Mutating an antibody Fv against a glycosyl transferase domain

The surface under the antibody is mostly helical, with charged side chains surrounding a few hydrophobic ones. It belongs to a glycosyl transferase family 1 domain-containing protein from unclassified Ignavibacteria, and the sequence used may be just one domain of it. All structures and outcomes here are predictions from a model, and none has been checked by experiment.

Target: MEYLSIADVCIAPDQPNGLNEYLTLIKVMEYMKAKKPFVSFDLKETRDLAKGSGLYADSLDDFIQKILKIIDDPQLAAKLGKEGKAIIENEYLWEHSEKKLLSLYTKLLQ

Starting design: VH: QVQLQQSGAELVKPGASVKLSCKASGYNFTLSFIYWVKQRPGQGLEWIGEITPLFGTANFNEKFKSKATLTVDKSSSTAYMQLSSLTSEDSAVYYCTRNRRGDYWGQGTLVTVSA VL: DIQMTQSPASLSVSVGETVTITCRASENIGDGVAWYQQKQGKSPQLLVYAADDLEDGVPSRFSGSGSGTQYSLKINSLQSEDFGSYYCQHSDFDTWTFGGGTKLEIK

Co-folded model of the target and the binder:
Amino acid sequence: MEYLSIADVCIAPDQPNGLNEYLTLIKVMEYMKAKKPFVSFDLKETRDLAKGSGLYADSLDDFIQKILKIIDDPQLAAKLGKEGKAIIENEYLWEHSEKKLLSLYTKLLQ
Amino acid sequence: QVQLQQSGAELVKPGASVKLSCKASGYNFTLSFIYWVKQRPGQGLEWIGEITPLFGTANFNEKFKSKATLTVDKSSSTAYMQLSSLTSEDSAVYYCTRNRRGDYWGQGTLVTVSA
Amino acid sequence: DIQMTQSPASLSVSVGETVTITCRASENIGDGVAWYQQKQGKSPQLLVYAADDLEDGVPSRFSGSGSGTQYSLKINSLQSEDFGSYYCQHSDFDTWTFGGGTKLEIK
């Protein structure tokens, strides 16, 4: 069995809008905690949280290419997953991430 | 079974161009990157670049951007690398590889640039 | 641009000995490291991926370890078939970087 498959690459395919930003942030935090590499459309809050631990796509074609790249490169997949886990556990306390989610949610209700 | 079959050895003159081929079989060529690696005699491995057959999009090591051109033919499941303006520094074995789900490398193509 | 400094450049060792090859990255690379073996006249073959995961079919005398900027390949109880060159390799999103290689000569 291969060490990386499509099931091991997490995706946050929601296009930017107020509600989707909140849902995307929740998904990305779950992926980082699970030490899973991910591809997301480029959202400010997601990039601020995950930094260099994710791949951020500008278009659907770019999104697909980035998924294929992670599937194709176990070393890249390991690097991204490990960095995401470290960010959640070592640089971003869960408490701080919750505050970011609540801030975004508050903006959506306005 | 996965195979990457590379074209035969090339003896070429300085200033010429050469086009190397890498024919894939035994897997879905369109959905897997092809990577190209250079190895001069007695030297280490050097990454040249990569191409995704699905989109025909290539990405290069900056050192090789003006030297190499990567293309694919999806109908024949073949990747190509063209090397231009050849010099003696281009004399090397060139490999294609698929680094996905079990490492597979072509057998290498020897290019010799000699006046 | 990440540099991979591999040491030693060459080793001369006997069958049955234990060998350690080291690769140092210019920055934290988060286990994004592979180790390749290249026997003379042959294509490279993957031994270890993701720093410490052994590729299928690779003998258990090979092992990878390390974290951050320092990574190692260890060969226990060296066999005559282990003669050749070894390379570490790092993958970034848009770049592969190979170490300079280690030539392993068996006496």
């Amino acid at each position: 069995m291969e060490y990386l498959s499509i099931a091991d690459v997490c995706i946050a395919p929601d296009q930017p809008n107020g509600l989707n930003e909140y849902l995307t942030l929740i998904k990305v935090m779950e992926y980082m905690k699970a030490k899973k590499p991910f591809v997301s459309f480029d959202l400010k809050e997601t990039r601020d949280l995950a930094k260099g631990s994710g791949l951020y796509a500008d278009s659907l074609d770019d999104f697909i290419q980035k998924i294929l790249k992670i599937i194709d490169d176990p070393q890249l997949a390991a690097k991204l997953g490990k960095e995401g886990k470290a960010i959640i556990e070592n640089e971003y306390l869960w408490e701080h991430s919750e505050k970011k989610l609540l801030s975004l949610y508050t903006k959506l209700l306005q | 079974q996965v195979q990457l079959q590379q074209s035969g050895a090339e003896l070429v003159k300085p200033g010429a161009s050469v086009k190397l081929s890498c024919k894939a079989s035994g897997y879905n060529f369109t959905l897997s990157f092809i990577y190209w690696v250079k190895q001069r005699p007695g030297q280490g491995l050097e990454w040249i670049g990569e191409i995704t057959p699905l989109f025909g999009t290539a990405n290069f090591n900056e050192k090789f951007k003006s030297k190499a051109t990567l293309t694919v033919d999806k109908s024949s499941s073949t990747a190509y690398m063209q090397l231009s303006s050849l010099t003696s520094e281009d004399s090397a074995v060139y490999y294609c590889t698929r680094n996905r789900r079990g490492d597979y490398w072509g057998q290498g193509t020897l290019v010799t640039v000699s006046a | 641009d990440i540099q991979m400094t591999q040491s030693p450049a060459s080793l001369s060792v006997s069958v049955g000995e234990t060998v350690t090859i080291t690769c140092r990255a210019s920055e934290n690379i988060g286990d994004g490291v592979a180790w390749y073996q290249q026997k003379q006249g042959k294509s490279p073959q993957l031994l270890v991926y993701a720093a410490d995961d052994l590729e299928d079919g690779v003998p258990s005398r090979f092992s990878g370890s390390g974290s951050g900027t320092q990574y190692s390949l260890k060969i226990n109880s060296l066999q005559s078939e282990d003669f050749g060159s070894y390379y570490c390799q790092h993958s970034d999103f848009d770049t592969w970087t190979f170490g300079g290689g280690t030539k392993l000569e068996i006496k």

Numbering runs sequentially along each chain, without an antibody numbering scheme. Binder residues carry VH or VL, and unlabelled residues are the target's.

At the start, VH covers the helix from D61 to D72. VH F55 and VH F33 lie along it, VH E50 forms a salt bridge with K69, and VH S32, VH Y35, VH R100 and the backbone of VH F33 converge on D72. VL covers the next helix, pairing VL D92 with K79 and VL D31 with K82. Each candidate is made from the working design, the strongest yet by prediction, and compared with it.

Candidate 1 is VH R100F in CDR-H3, and predicted affinity holds about level. The arginine's salt bridge with D72 gives way to a ring resting against Y3, I71 and D72. Meanwhile VL Y49 and VL D53 gain hydrogen bonds to the backbone of M1, and VL E55 gains one to Y3. These additions may offset the lost charge pair. The starting design remains the working design.

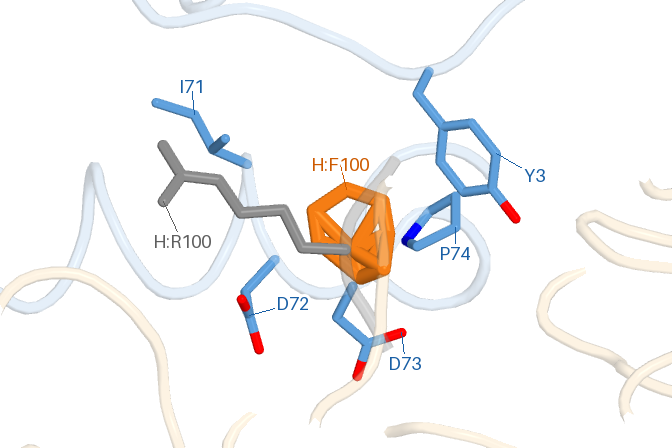
VH R100F beside target Y3, I71 and D72, with the old side chain gray, the new one orange and target residues blue, as in all close-ups. These views use one predicted model apiece and draw its polar contacts as dashes; the text goes by what most predictions agree on, which may be fewer bonds.

Candidate 2, VL G32D in CDR-L1, is far less likely to bind, by the model. The glycine only grazes Q75 and K79. An aspartate might seem a natural partner for that lysine, but the model cannot place the mutant reliably. Lack of room beside the helix is one possible reason. The glycine stays.

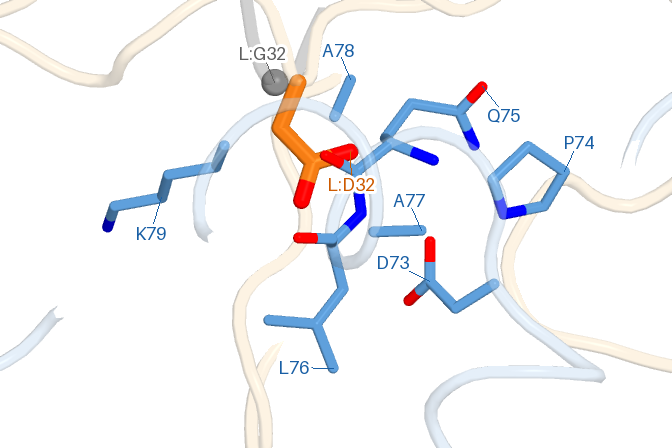
VL G32D, laid onto the earlier design's pose, near target Q75, A78 and K79.

Candidate 3 combines VH F33M in CDR-H1 with VL Y49R in the framework, and the modelled interface deteriorates sharply. The phenylalanine lies across L68, K69 and D72, and the tyrosine meets P74. Trading both rings for flexible chains, one of them charged, leaves no dependable pose. Lost ring packing could explain it, but neither mutation can be singled out, and both are dropped.

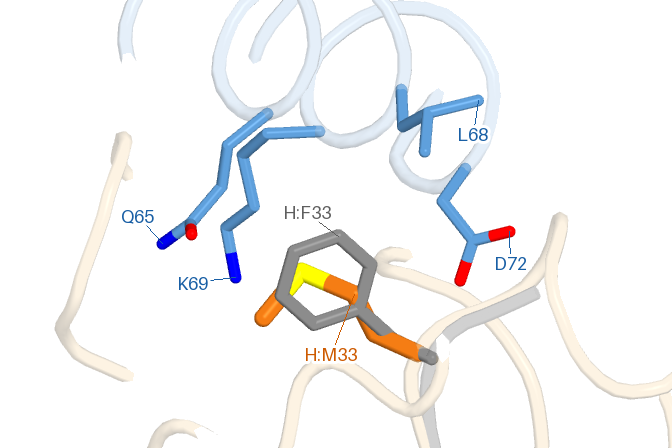
VH F33M, laid onto the earlier design's pose, with target Q65, L68, K69 and D72.

With candidate 4, VL G30Y in CDR-L1, predicted affinity rises. Where the glycine merely brushes A78, K79 and K82, the tyrosine lies against K79, K82 and E83. Lysine and glutamate have hydrocarbon stems behind their charges, and a flat ring covering those stems is a plausible source of the gain. Elsewhere VH Y35 picks up a hydrogen bond to K69, while VL F93 loses contact with that residue. This becomes the working design.

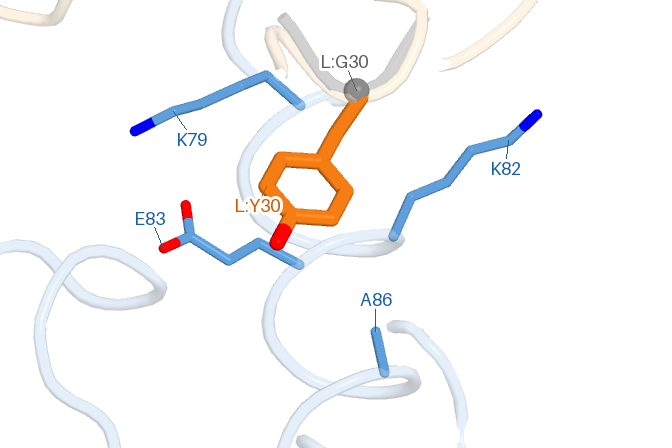
VL G30Y with target K79, K82, E83 and A86.

Candidate 5 is VL V33P in CDR-L1, and the predicted effect is strongly negative. The valine has only a glancing contact with Q75, yet the proline version has no reliable placement on the target. Proline restricts the backbone and removes an amide hydrogen, so it may distort the loop. The valine is kept.

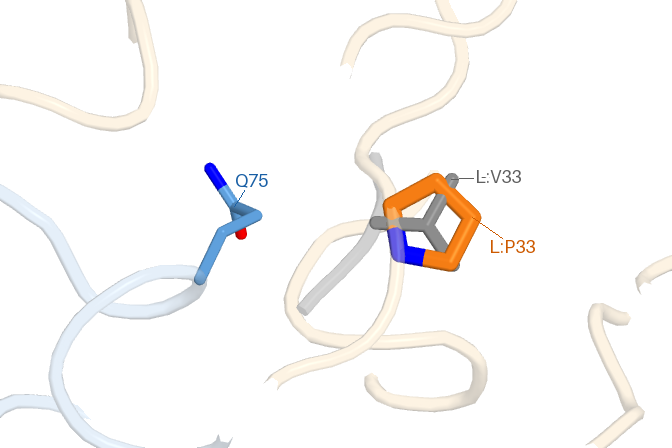
VL V33P, laid onto the earlier design's pose, near target Q75.

Candidate 6, VH F33I together with VL Y30R, is predicted to bind worse. The isoleucine preserves the contacts with L68, K69 and D72, including the backbone hydrogen bond, and the arginine still reaches K79, K82 and E83. Among smaller shifts, VH T52 gains a hydrogen bond to Q65 and VH Y35 loses its bond to K69. The same neighbours may be covered less well without the rings, though this pair cannot show which mutation matters. Neither is kept.

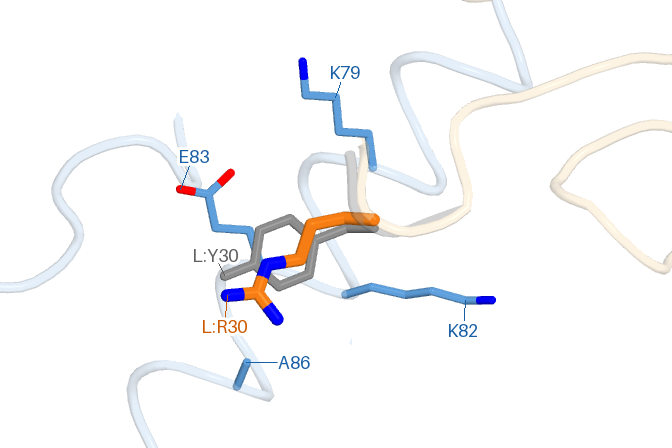
VL Y30R with target K79, K82, E83 and A86.

For candidate 7, VH R100W plus VH R101N in CDR-H3, predicted affinity falls steeply. Beforehand, the first arginine pairs with D72 and the second touches Y3. Afterwards the model finds no convincing arrangement of the complex. The bulk of tryptophan, the loss of the second arginine or the removal of both charges could be responsible. The working design is unchanged.

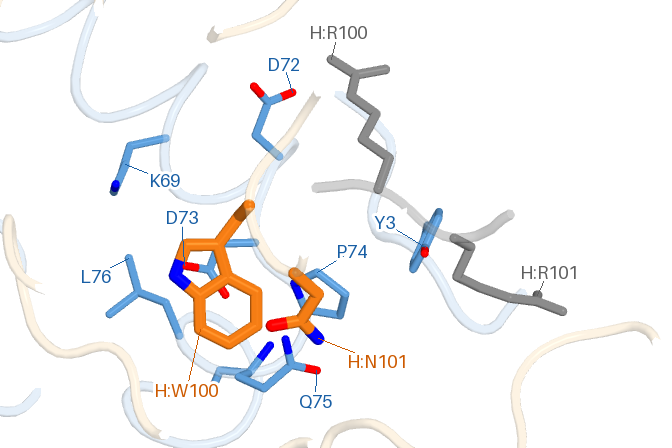
VH R100W and VH R101N, laid onto the earlier design's pose, near target Y3, D72, D73 and P74.

Candidate 8 is VH R100Y, and the modelled interface improves. The salt bridge with D72 disappears and the ring settles against I71 and D72. VL D53 now touches M1 and hydrogen-bonds to its backbone, and VL E55 bonds to Y3. A ring seems able to replace the charge here, perhaps because D72 has other polar partners. Phenylalanine made similar contacts without a gain, and the contacts do not explain the difference. It was also tried on an earlier design, so the hydroxyl cannot simply be credited. VH Y100 joins the working design.

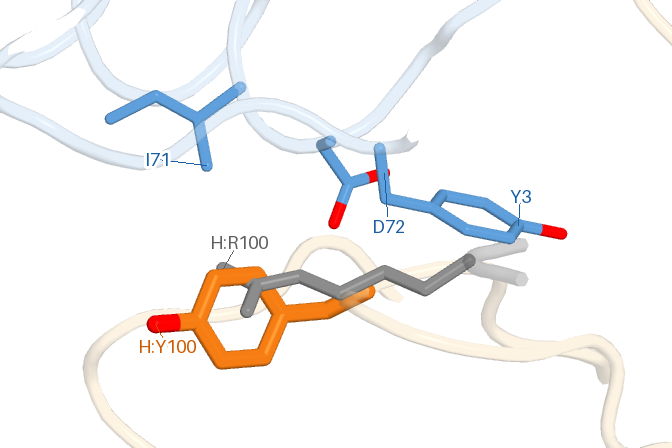
VH R100Y with target Y3, I71 and D72.

Candidate 9, VH T52N in CDR-H2, is predicted to bind about as well as the working design. The asparagine keeps the threonine's contact with Q65 and adds a hydrogen bond, but VH T57 loses touch with the same glutamine. The exchange appears to be even, and the threonine stays.

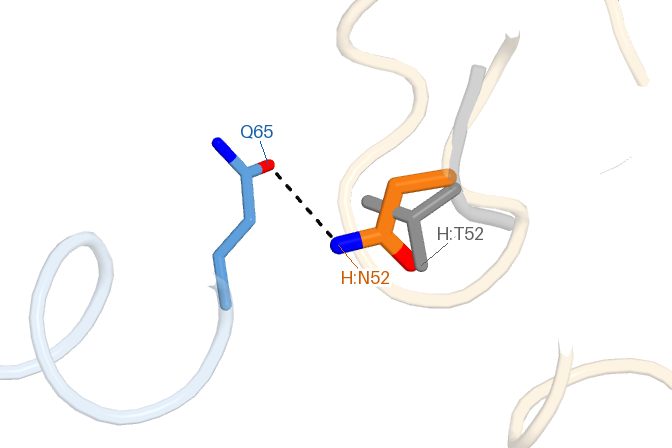
VH T52N beside target Q65.

In candidate 10, VH N99L in CDR-H3, the predicted effect is neutral. The asparagine sits at the fringe of Y3, D72, P74 and Q75, whereas the leucine makes contact with D73. A hydrophobic side chain probably earns little against a carboxylate. It is not carried forward.

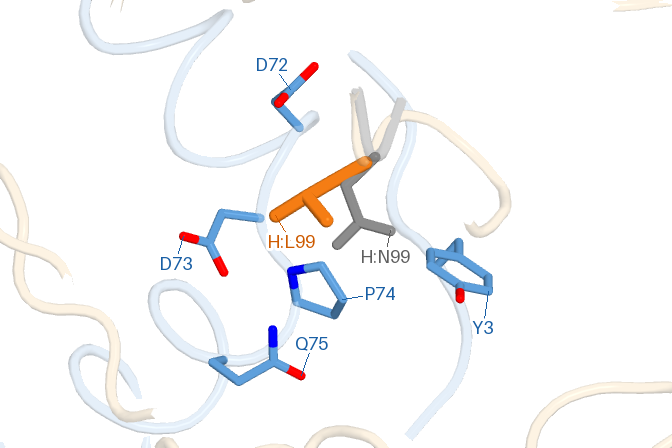
VH N99L among target Y3, D72, D73, P74 and Q75.

Candidate 11, VL G32R, is predicted to bind much worse. As with aspartate, replacing the glycine next to Q75 and K79 leaves the model unable to settle on a pose. Since opposite charges fare alike, the position more likely needs glycine's small size or backbone freedom. The mutation is discarded.

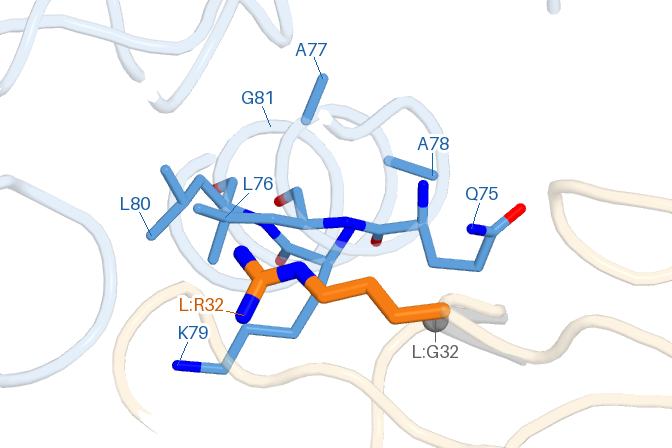
VL G32R, laid onto the earlier design's pose, against the target stretch from Q75 to G81.

Candidate 12 is VL Y30R on its own, and predicted affinity falls. The arginine keeps the tyrosine's neighbours, K79, K82 and E83, and even forms a salt bridge with E83. VL H90 bonds to K79, while VL Y49 loses contact with Y3 and VL D53 no longer rests against M1. An exposed charge pair flanked by lysines seems a poor substitute for the ring. This mutation could account for the decline in candidate 6, leaving the effect of VH F33I unknown. The tyrosine stays.

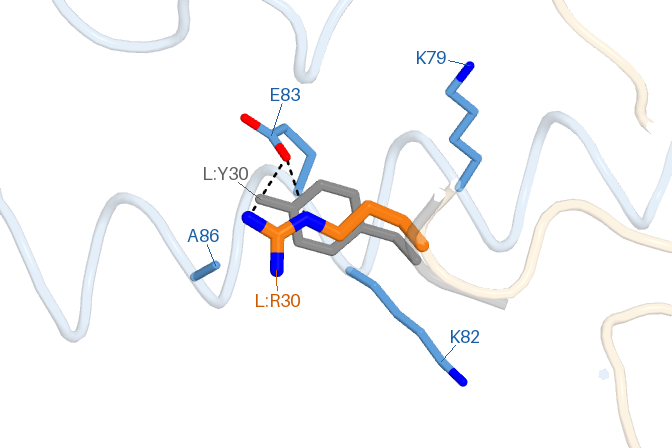
VL Y30R with target K79, K82, E83 and A86.

Candidate 13, VH N99K, leaves predicted affinity essentially unchanged. Unlike the loosely placed asparagine, the lysine forms a salt bridge with D73. VL A34 and VL S91 gain hydrogen bonds to Q75, but VH S32 loses its bond to D72 and VL Y49 its contact with Y3. With leucine and lysine both reaching D73 to no net benefit, the position looks tolerant. The asparagine remains.

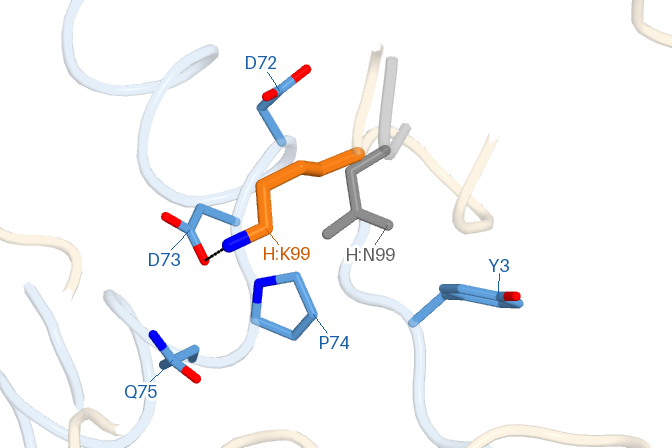
VH N99K among target Y3, D72, D73, P74 and Q75.

Candidate 14 is the reversion VL Y30G, which is less likely to bind, by the model. The ring's cover over K79, K82 and E83 shrinks to faint contact with A78, K79 and K82, and a hydrogen bond from VL H90 to K79 does not make up for it. The tyrosine evidently still helps alongside VH Y100, and it is retained.

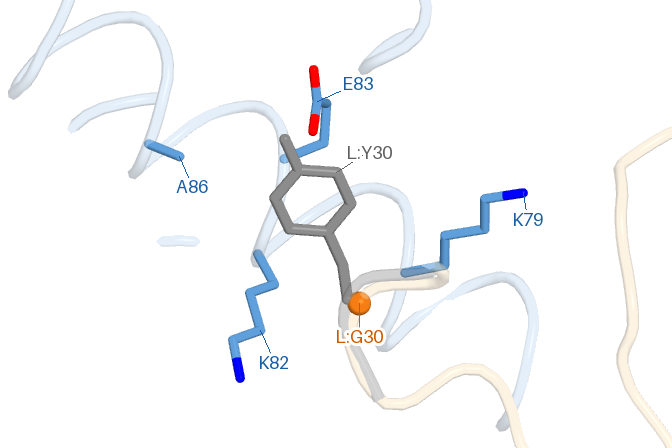
VL Y30G with target K79, K82, E83 and A86.

With candidate 15, VL Y30Q, the modelled interface deteriorates. Glutamine touches the same residues as tyrosine and adds a hydrogen bond to E83, and VL H90 again bonds to K79. Glycine, arginine and glutamine all trail tyrosine, which suggests that a broad ring matters more here than polar pairing. The working design stands.

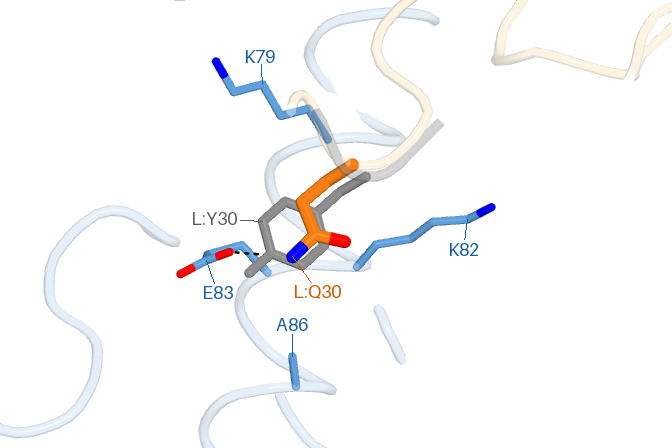
VL Y30Q with target K79, K82, E83 and A86.

Candidate 16 is VL V33I, and the predicted effect is negligible. Isoleucine, like valine, only skims Q75. Its tolerance fits the idea that proline disturbs the loop's backbone and that this side chain offers the target little. The valine stays.

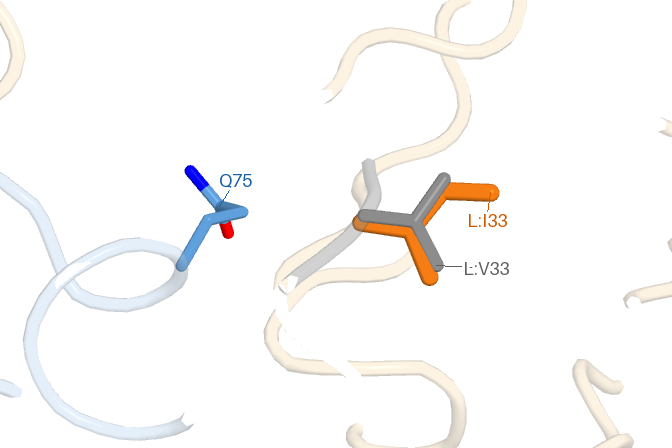
VL V33I near target Q75.

Candidate 17, VH E50Q in CDR-H2, is about as likely to bind as the working design, by the model. The salt bridge with K69 becomes a hydrogen bond. VL F93 gains contact and a backbone hydrogen bond with K69, and VH T52 trades its packing against Q65 for a hydrogen bond. VH T57 slips off Q65, and VH S32 loses its bond to D72. A neutral polar partner seems enough for K69, but the glutamate is kept.

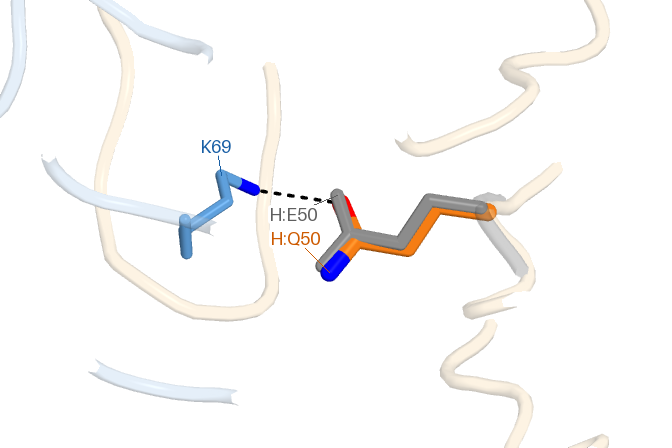
VH E50Q beside target K69.

Candidate 18 pairs VL D53N in CDR-L2 with VL F93Y in CDR-L3, and it is predicted to bind better. The asparagine keeps the aspartate's contact and hydrogen bond with M1 while shedding a negative charge. The phenylalanine touches L55 and L76, whereas the tyrosine lies against L55, K66 and K69, hydrogen-bonds to Q65 and bonds to K69 through its own backbone. VH N99 also gains a hydrogen bond to the backbone of D72. The visible change is greater at the tyrosine, but neither mutation is tested alone, so the gain belongs to the pair. Both are carried forward.

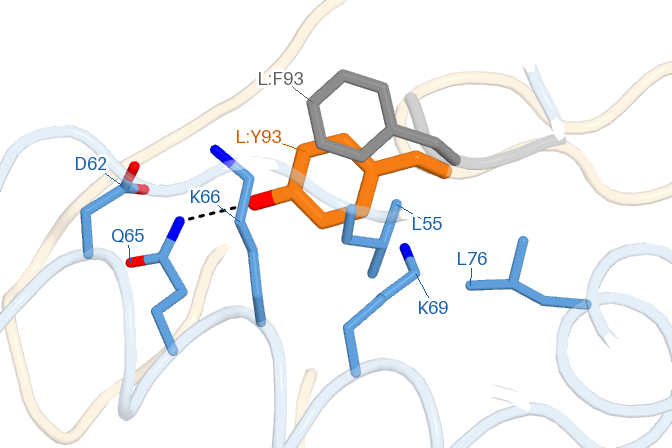
VL F93Y with target L55, Q65, K66, K69 and L76.

Candidate 18 is the best design overall, carrying VH R100Y, VL G30Y, VL D53N and VL F93Y. It is predicted to bind far better than the starting design, though confidence in its modelled interface is only moderate.

Final design: VH: QVQLQQSGAELVKPGASVKLSCKASGYNFTLSFIYWVKQRPGQGLEWIGEITPLFGTANFNEKFKSKATLTVDKSSSTAYMQLSSLTSEDSAVYYCTRNYRGDYWGQGTLVTVSA VL: DIQMTQSPASLSVSVGETVTITCRASENIYDGVAWYQQKQGKSPQLLVYAADNLEDGVPSRFSGSGSGTQYSLKINSLQSEDFGSYYCQHSDYDTWTFGGGTKLEIK

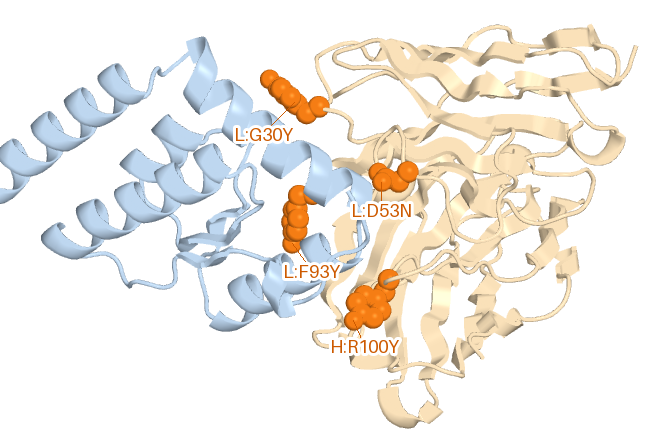
The final complex, with the target pale blue, the binder pale orange and side chains that differ from the start as orange spheres.

Against this target, the predictions favor aromatic rings laid along the helices, with polar partners around them. The clearest case is tyrosine at VL 30, over K79, K82 and E83, followed by tyrosine at VH 100, against I71 and D72. Tyrosine at VL 93, by L55 and Q65, is favored in combination with asparagine at VL 53, by M1. The favored design also keeps rings at VH 33, VH 55 and VL 49, hydrogen-bond donors for D72 at VH 32 and VH 35, and aspartates at VL 31 and VL 92 for K82 and K79. K69 accepts either glutamate or glutamine at VH 50.

The predictions argue against replacing glycine at VL 32 with a charged side chain, putting proline at VL 33, or giving up the ring at VL 30. They also disfavor the pairs VH F33M with VL Y49R and VH R100W with VH R101N. An extra salt bridge or hydrogen bond is no guarantee, as those made from VH 52, VH 99 and VL 30 bring no predicted gain.